Researcher: The target is a CMP/dCMP-type deaminase domain-containing protein: MKYKYALAFLDMAERFGQTSTAERLKVGALLVNHKGFPVAVGCNGTPAGWKHNYCEDPETGFTLPVVRHAERAALDKLRNSSEKAENCIMFISHAPCLNCAIEMVDAGLSEVWYKHPYFKEGVEYREGIDYLKSRGVIVTNPI

The starting minibinder is: DEDDDIDDEEFLKAMIQLLRMLMKNPEAKREFKEYLREILKELGLPDLMPEFDELVEEMEKEEN

A model of the two together, with the target as the first chain:
Amino acid sequence: MKYKYALAFLDMAERFGQTSTAERLKVGALLVNHKGFPVAVGCNGTPAGWKHNYCEDPETGFTLPVVRHAERAALDKLRNSSEKAENCIMFISHAPCLNCAIEMVDAGLSEVWYKHPYFKEGVEYREGIDYLKSRGVIVTNPI
Amino acid sequence: DEDDDIDDEEFLKAMIQLLRMLMKNPEAKREFKEYLREILKELGLPDLMPEFDELVEEMEKEEN
């Protein structure tokens, strides 16, 4: 895929993430097949059919355990579709966590693009990125 | 041939497919449509704007 189109897809994933009801961090993910066509999109949020759409505990401000990550939301949409995640490219607005990296490897993704590194208290969390690379997934951060 | 690169026309169709996948909010979909038009300008593809608009109109008729 040409670099300019990959950057555009990454930007689209981030823009879609702005539809998330999460207040702490809005994350978007776009899954594109090897032919360059989108097959799924997701943002972090409550599961389909959940009673409410707020993502943070109103008393603590912490993200509720039921909230799904954008990557998982995108992958879950393929369960009811004829499209498969194998050899697809995931574009994510933020670096994936380890759990999502494991899911992406298990789904058979060949490539991941992310825009924003994830920092907590000044420390970059790279566990997901490192896992993806260790399993042969090509990981690109254009910034 | 190892060239899996999409061309400008295929990229345009990918953008339309992305719009189709937005099911939630008509206002958000309209805003995303305008955002995608700006992406075409930034990529240096203003010649594709009439085709983009035509494909969006066709998509919107299908959705009722």

Modeller: All structures, and all verdicts on binding, are computed rather than measured.

Researcher: The first step changes binder methionine 21 to leucine. In helix 1, the methionine lies against the target's Pro38, Val39, Ala40 and Val41. Can the variant out-bind the start?

Modeller: Yes, by a large predicted margin, and it becomes the template. Leucine keeps those contacts except Val41. Its branched, less flexible side chain may fit this nonpolar stretch more readily.

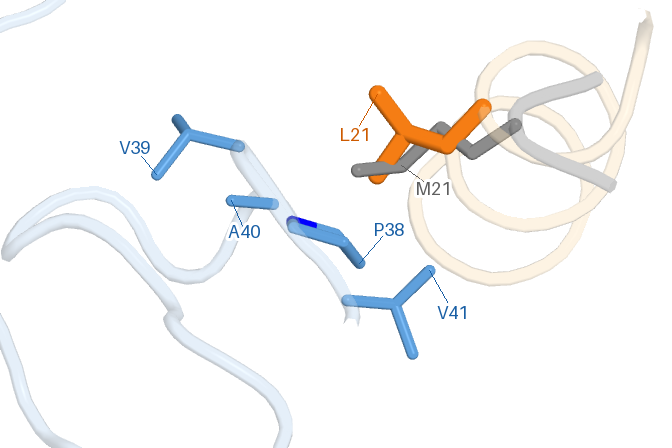
Binder methionine 21 (gray) to leucine (orange), beside target Pro38, Val39, Ala40 and Val41 (blue). Throughout, dashed lines are the polar contacts of just the one model drawn; the discussion ignores those that don't recur across predictions.

Researcher: Next are aspartate 5 to asparagine and leucine 18 to phenylalanine. The loop aspartate hydrogen-bonds to target Met1's backbone; the helix 1 leucine meets target Met12 and Pro38. Is binding lower or higher?

Modeller: Neither; the prediction is essentially the same, so the template stays. Asparagine shifts to target Lys2, while phenylalanine touches Met12 and Leu30. Their effects could be small or could cancel.

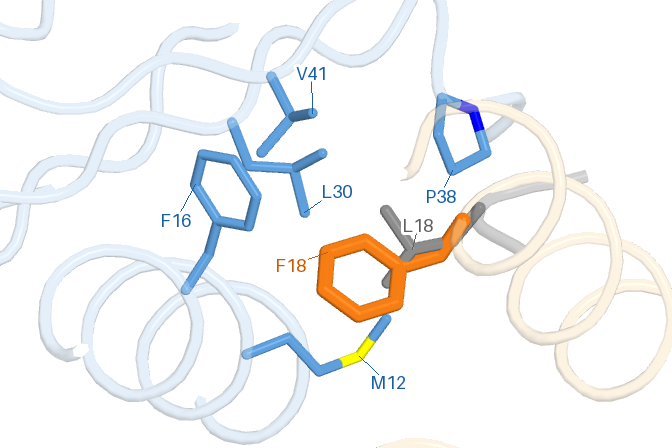
Leucine 18 to phenylalanine, near target Met12, Leu30, Pro38 and Val41.

Researcher: Suppose we change glutamate 2 to serine, aspartate 3 to alanine, leucine 18 to phenylalanine and tyrosine 35 to phenylalanine. The loop acids lack steady contacts; the helix 2 tyrosine hydrogen-bonds to target Asp11 and Met12 and touches Arg15. An upgrade?

Modeller: Yes, a predicted upgrade, and the new template. Binder Phe35 rests against the same residues without hydrogen bonds, and Phe18 meets target Met12 and Val41. The alanine only grazes the target; the serine stays free. More nonpolar burial or less negative charge may help, but no change is isolated.

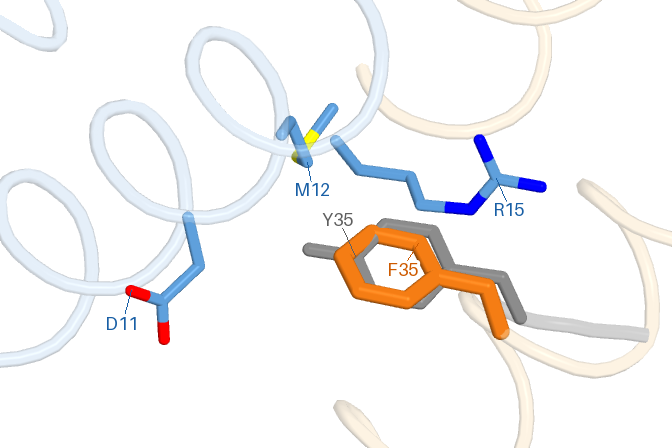
Tyrosine 35 to phenylalanine, with target Asp11, Met12 and Arg15.

Researcher: Does binding rise after isoleucine 6 to methionine and leucine 36 to asparagine? The loop isoleucine touches target Tyr5, the helix 2 leucine target Met12.

Modeller: No, predicted binding stays flat, and neither is kept. Methionine adds target Gly36, while asparagine nearly lets go of Met12, so a gain may offset a loss.

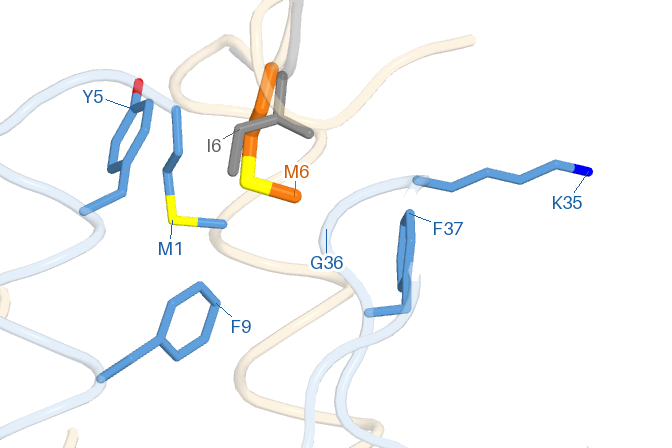
Isoleucine 6 to methionine, near target Tyr5, Phe9 and Gly36.

Researcher: Is aspartate 8 to proline, with leucine 36 to asparagine, worth synthesizing for tighter binding? This helix 1 aspartate salt-bridges target Lys4 and hydrogen-bonds to Tyr5 through backbone and side chain.

Modeller: No, it is predicted to bind far worse. Those bonds vanish, and asparagine again only brushes target Met12. Proline, lacking both charge and a backbone NH, is the likelier cause, though asparagine may contribute.

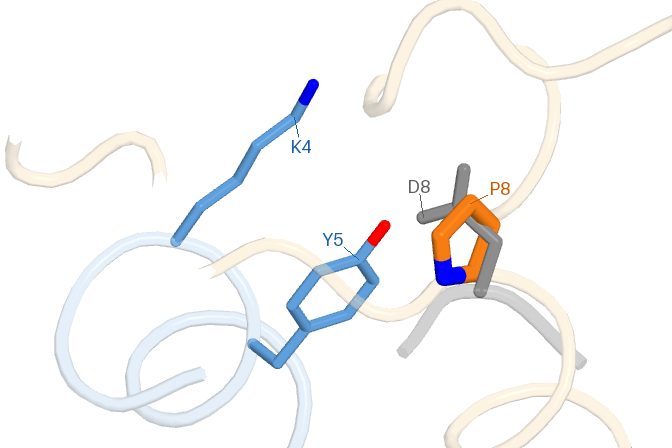
Aspartate 8 to proline, beside target Lys4 and Tyr5.

Researcher: Now isoleucine 6 to methionine, by target Tyr5, comes with alanine 28 to isoleucine, a helix 2 position without steady contact. Can this out-bind the template?

Modeller: Yes, it is predicted to, and both carry forward. Methionine spans target Tyr5 and Gly36, and binder Asp7 gains a backbone hydrogen bond to that tyrosine. The earlier methionine variant had these contacts too, yet tied. Perhaps its asparagine masked a benefit, or binder Ile28, still without steady contact, helps indirectly.

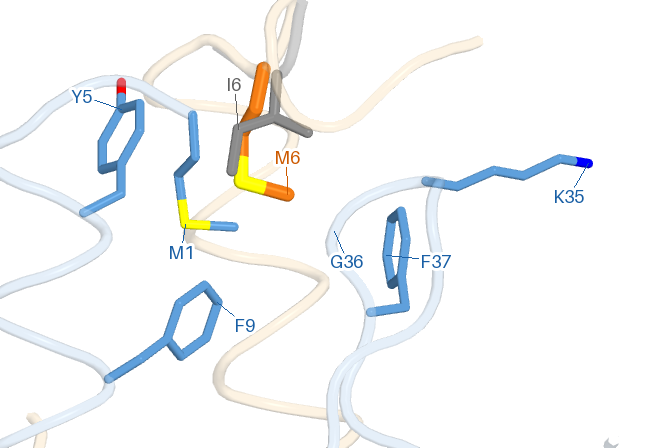
Isoleucine 6 to methionine, with target Tyr5, Gly36 and Phe37.

Researcher: Is binding lower or higher after glutamate 31 to aspartate? This helix 2 glutamate salt-bridges target Arg15.

Modeller: Neither, as computed, so the template stands. The shorter aspartate scarcely reaches the arginine, suggesting the bridge adds little.

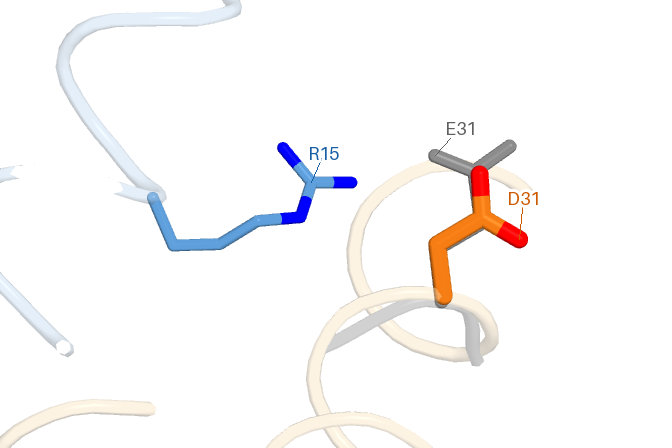
Glutamate 31 to aspartate, beside target Arg15.

Researcher: Take phenylalanine 11 to methionine, phenylalanine 18 to leucine, leucine 21 to alanine and phenylalanine 32 to alanine. On the target, the first touches Tyr5, Ala8 and Phe9; the second Met12, Leu30, Pro38 and Val41; the third Pro38 through Val41; the fourth, from helix 2, Arg15, Phe16 and Thr19. Would that be an upgrade?

Modeller: No, a large predicted downgrade. Both alanines lose steady contact, methionine gives up target Ala8, and leucine loses Leu30 and Val41. Together, the smaller side chains probably leave too much nonpolar surface uncovered.

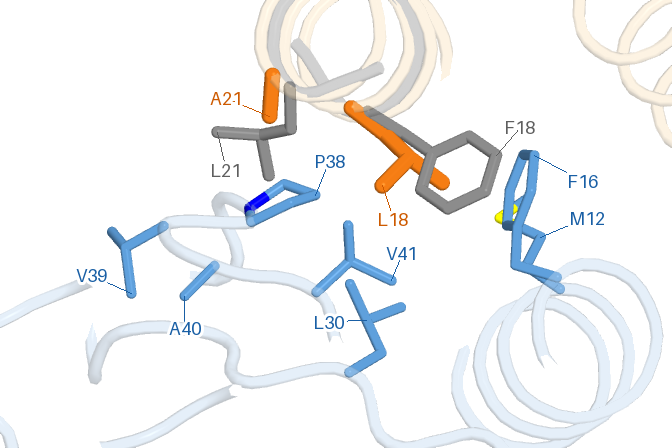
Phenylalanine 18 to leucine and leucine 21 to alanine, near target Met12, Leu30 and Pro38 through Val41.

Researcher: Consider alanine 14 to serine, glutamine 17 to tryptophan, leucine 21 to valine and phenylalanine 35 to tryptophan. In helix 1, alanine meets target Phe9 and Phe37, glutamine Pro38, and leucine Pro38 through Val41. The phenylalanine covers target Asp11, Met12 and Arg15. Does binding rise?

Modeller: No, predicted binding falls sharply. Binder Trp17 spreads over target Leu30 and Pro38 through Val41, while valine retains only Val41. Serine trades target Phe37 for Pro38, and binder Trp35 keeps its predecessor's partners. The new tryptophan contacts may poorly replace leucine's fit, though the blame cannot be divided.

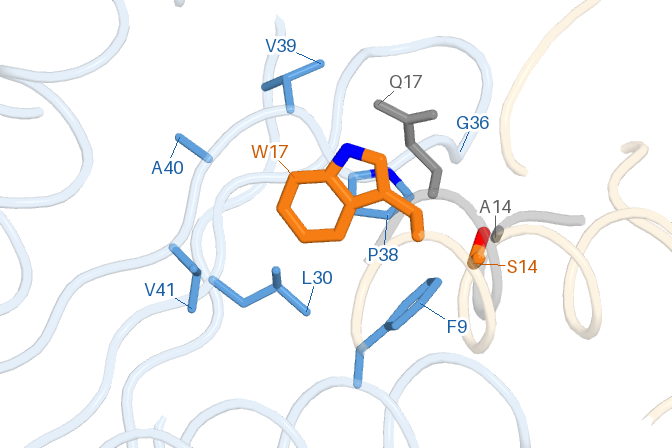
Alanine 14 to serine and glutamine 17 to tryptophan, near target Phe9, Leu30 and Pro38 through Val41.

Researcher: Is methionine 23 to serine, at a loop position with no lasting target contact, worth making?

Modeller: Probably not; modelled binding looks unchanged. Serine also stays clear of the target, which likely explains the tie.

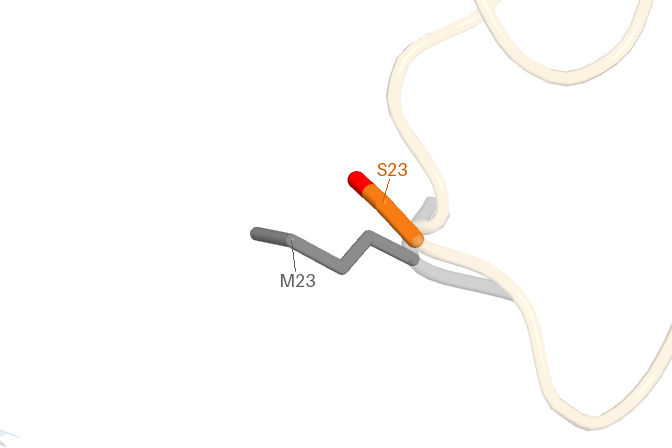
Methionine 23 to serine, with no target residue close enough to draw.

Researcher: Can aspartate 1 to asparagine plus glutamate 31 to aspartate beat the template? The terminal aspartate grazes target His34 and Lys35; the glutamate pairs with Arg15.

Modeller: No, the predictions tie. Asparagine brushes only target Lys35, and the salt bridge goes again. Neither contact seems important.

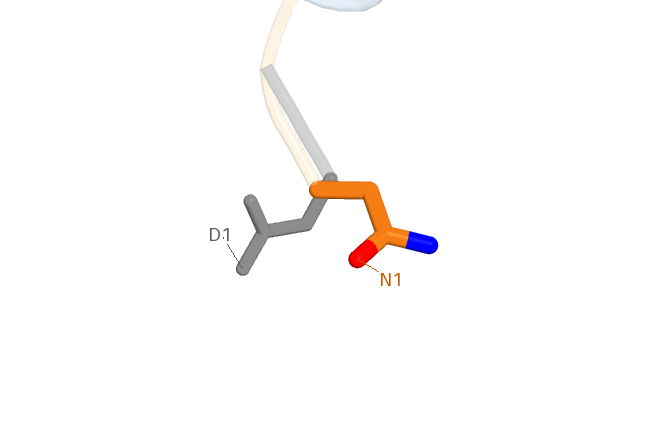
Aspartate 1 to asparagine, with no target residue in drawing range.

Researcher: Is binding lower or higher after lysine 13 to glutamine? This helix 1 lysine leans on target Phe37.

Modeller: Essentially the same in the prediction. Glutamine keeps that contact, which apparently needs no positive charge.

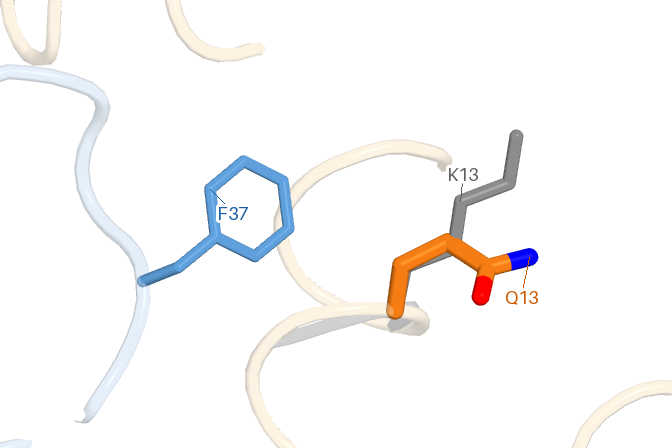
Lysine 13 to glutamine, beside target Phe37.

Researcher: Suppose we combine alanine 3 to isoleucine, aspartate 7 to serine, glutamate 31 to aspartate and glutamate 42 to serine. In the loop, alanine touches target Met1 and shares a backbone hydrogen bond with His34, while aspartate's backbone bonds to Tyr5. The helix 2 glutamates face target Arg15 and the like-charged Asp11, respectively. An upgrade?

Modeller: No, a predicted downgrade. Isoleucine moves to target Ile89, and both hydrogen bonds and the salt bridge disappear. Since that bridge seemed dispensable, lost loop anchoring may be what outweighs any relief of repulsion at position 42.

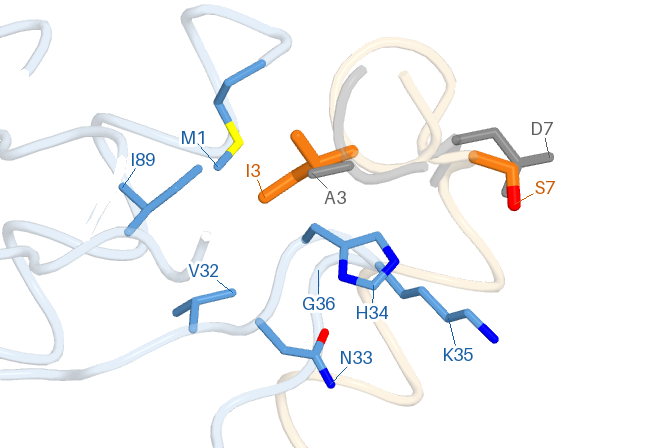
Alanine 3 to isoleucine and aspartate 7 to serine, near target Met1, His34 and Ile89.

Researcher: Does binding rise with phenylalanine 11 to tyrosine, alanine 14 to valine, leucine 21 to isoleucine and phenylalanine 32 to serine? The first two adjoin target Phe9, the leucine covers Pro38 through Val41, and the last meets Arg15, Phe16 and Thr19.

Modeller: No, computed binding drops steeply. The binder cannot be placed reliably, so contacts offer no explanation. Crowding near target Phe9 and lost aromatic cover are possibilities.

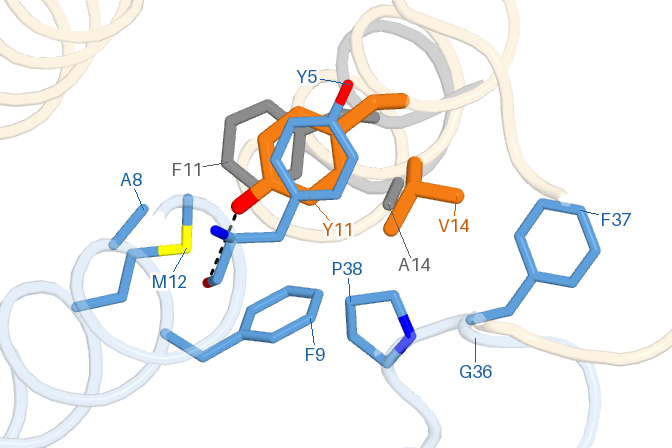
Phenylalanine 11 to tyrosine and alanine 14 to valine, near target Tyr5, Ala8, Phe9 and Phe37.

Researcher: What about serine 2 to asparagine, glutamate 10 to aspartate, lysine 13 to methionine and proline 46 to glutamate? Serine skims target His34 and Lys35, glutamate skims Phe37, lysine rests on that ring, and the helix 3 proline has no steady partner. Worth synthesizing?

Modeller: Probably not; expected binding is unchanged. The first three replacements make only glancing contacts, and the last has no steady one. These positions look peripheral.

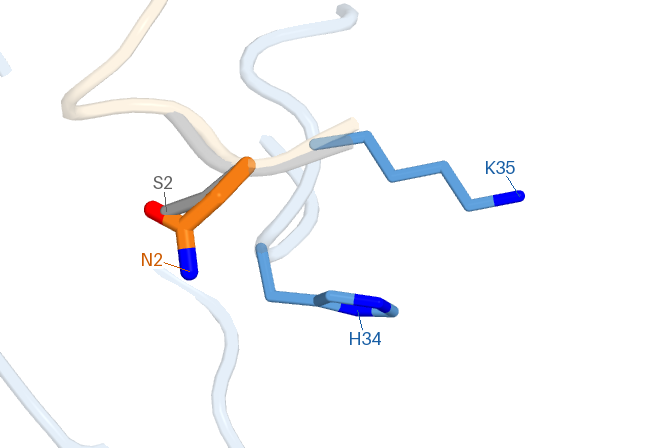
Serine 2 to asparagine, beside target His34 and Lys35.

Researcher: Can alanine 14 to aspartate with leucine 21 to glycine out-bind the template? Alanine sits against target Phe9 and Phe37, leucine along Pro38 through Val41.

Modeller: No, it is predicted to fall far short, with no dependable bound arrangement. A charge among aromatic rings could be costly, and glycine removes the nonpolar side chain and may loosen the helix.

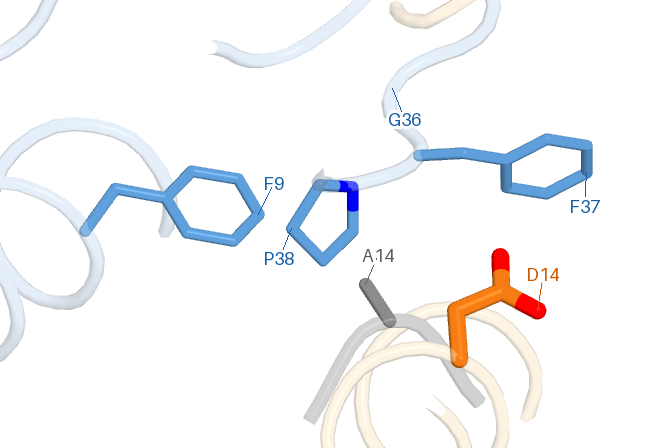
Alanine 14 to aspartate, near target Phe9, Phe37 and Pro38.

Researcher: Is binding lower or higher after phenylalanine 18 to lysine and leucine 43 to tyrosine? The phenylalanine contacts target Met12, Leu30, Pro38 and Val41; the helix 2 leucine touches Lys4.

Modeller: Much lower in the prediction, and the binder's placement is uncertain. Burying lysine in a nonpolar patch is a plausible cause, though tyrosine's effect is not separated.

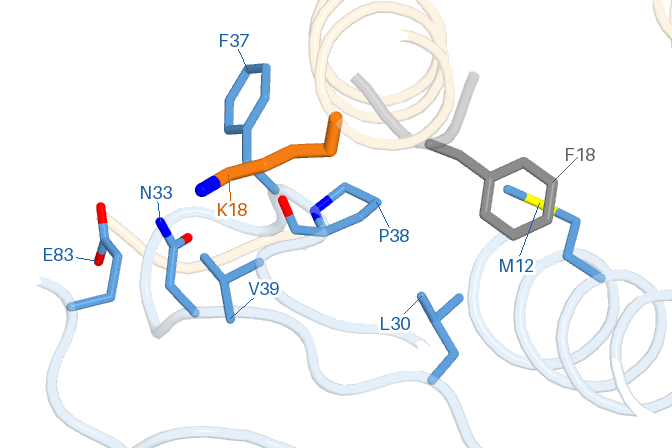
Phenylalanine 18 to lysine, overlaid on the template's pose near target Met12, Leu30 and Pro38.

Researcher: Would aspartate 1 to asparagine alone be an upgrade? The aspartate lightly brushes target His34 and Lys35.

Modeller: No, more of a predicted wash. Asparagine brushes the same residues, so this charge appears to matter little.

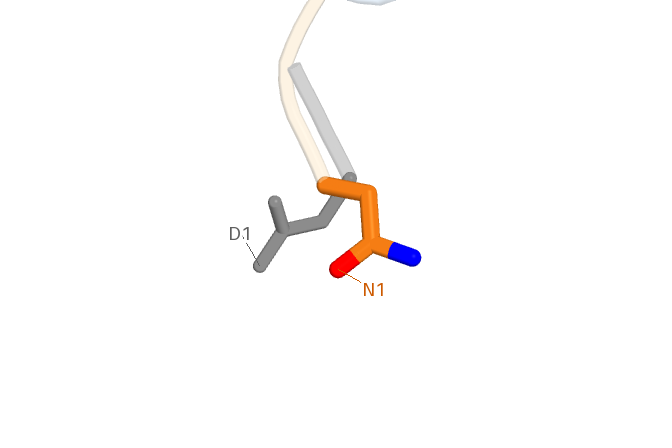
Aspartate 1 to asparagine, with no target residue near enough to show.

Researcher: Which design is best overall?

Modeller: The template from step six, predicted to bind far better than the start, with a confidently modelled interface. It carries Ser2, Ala3, Met6, Phe18, Leu21, Ile28 and Phe35: DSADDMDDEEFLKAMIQFLRLLMKNPEIKREFKEFLREILKELGLPDLMPEFDELVEEMEKEEN

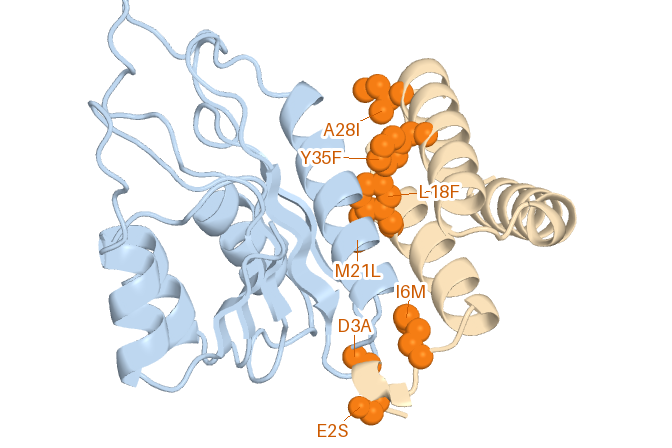
The final complex, with the target pale blue, the binder pale orange and side chains differing from the start as orange spheres.

Researcher: What does this target want from a binder?

Modeller: The predictions favor a well-fitted nonpolar face. The clearest evidence is for binder Leu21 along target Pro38 through Val41. Grouped changes support binder Phe11 and small Ala14 by target Phe9, binder Phe18 and Phe35 around target Met12, and binder Phe32 by target Phe16. They also favor keeping polar anchors: binder Asp8 with target Lys4 and Tyr5, and the backbone at binder positions 3 and 7 with target His34 and Tyr5.

Binder positions 1, 13, 23 and 31 tolerate the changes tried. The predictions argue against shrinking the large nonpolar side chains together, putting charge at 14 or 18, or placing proline at 8.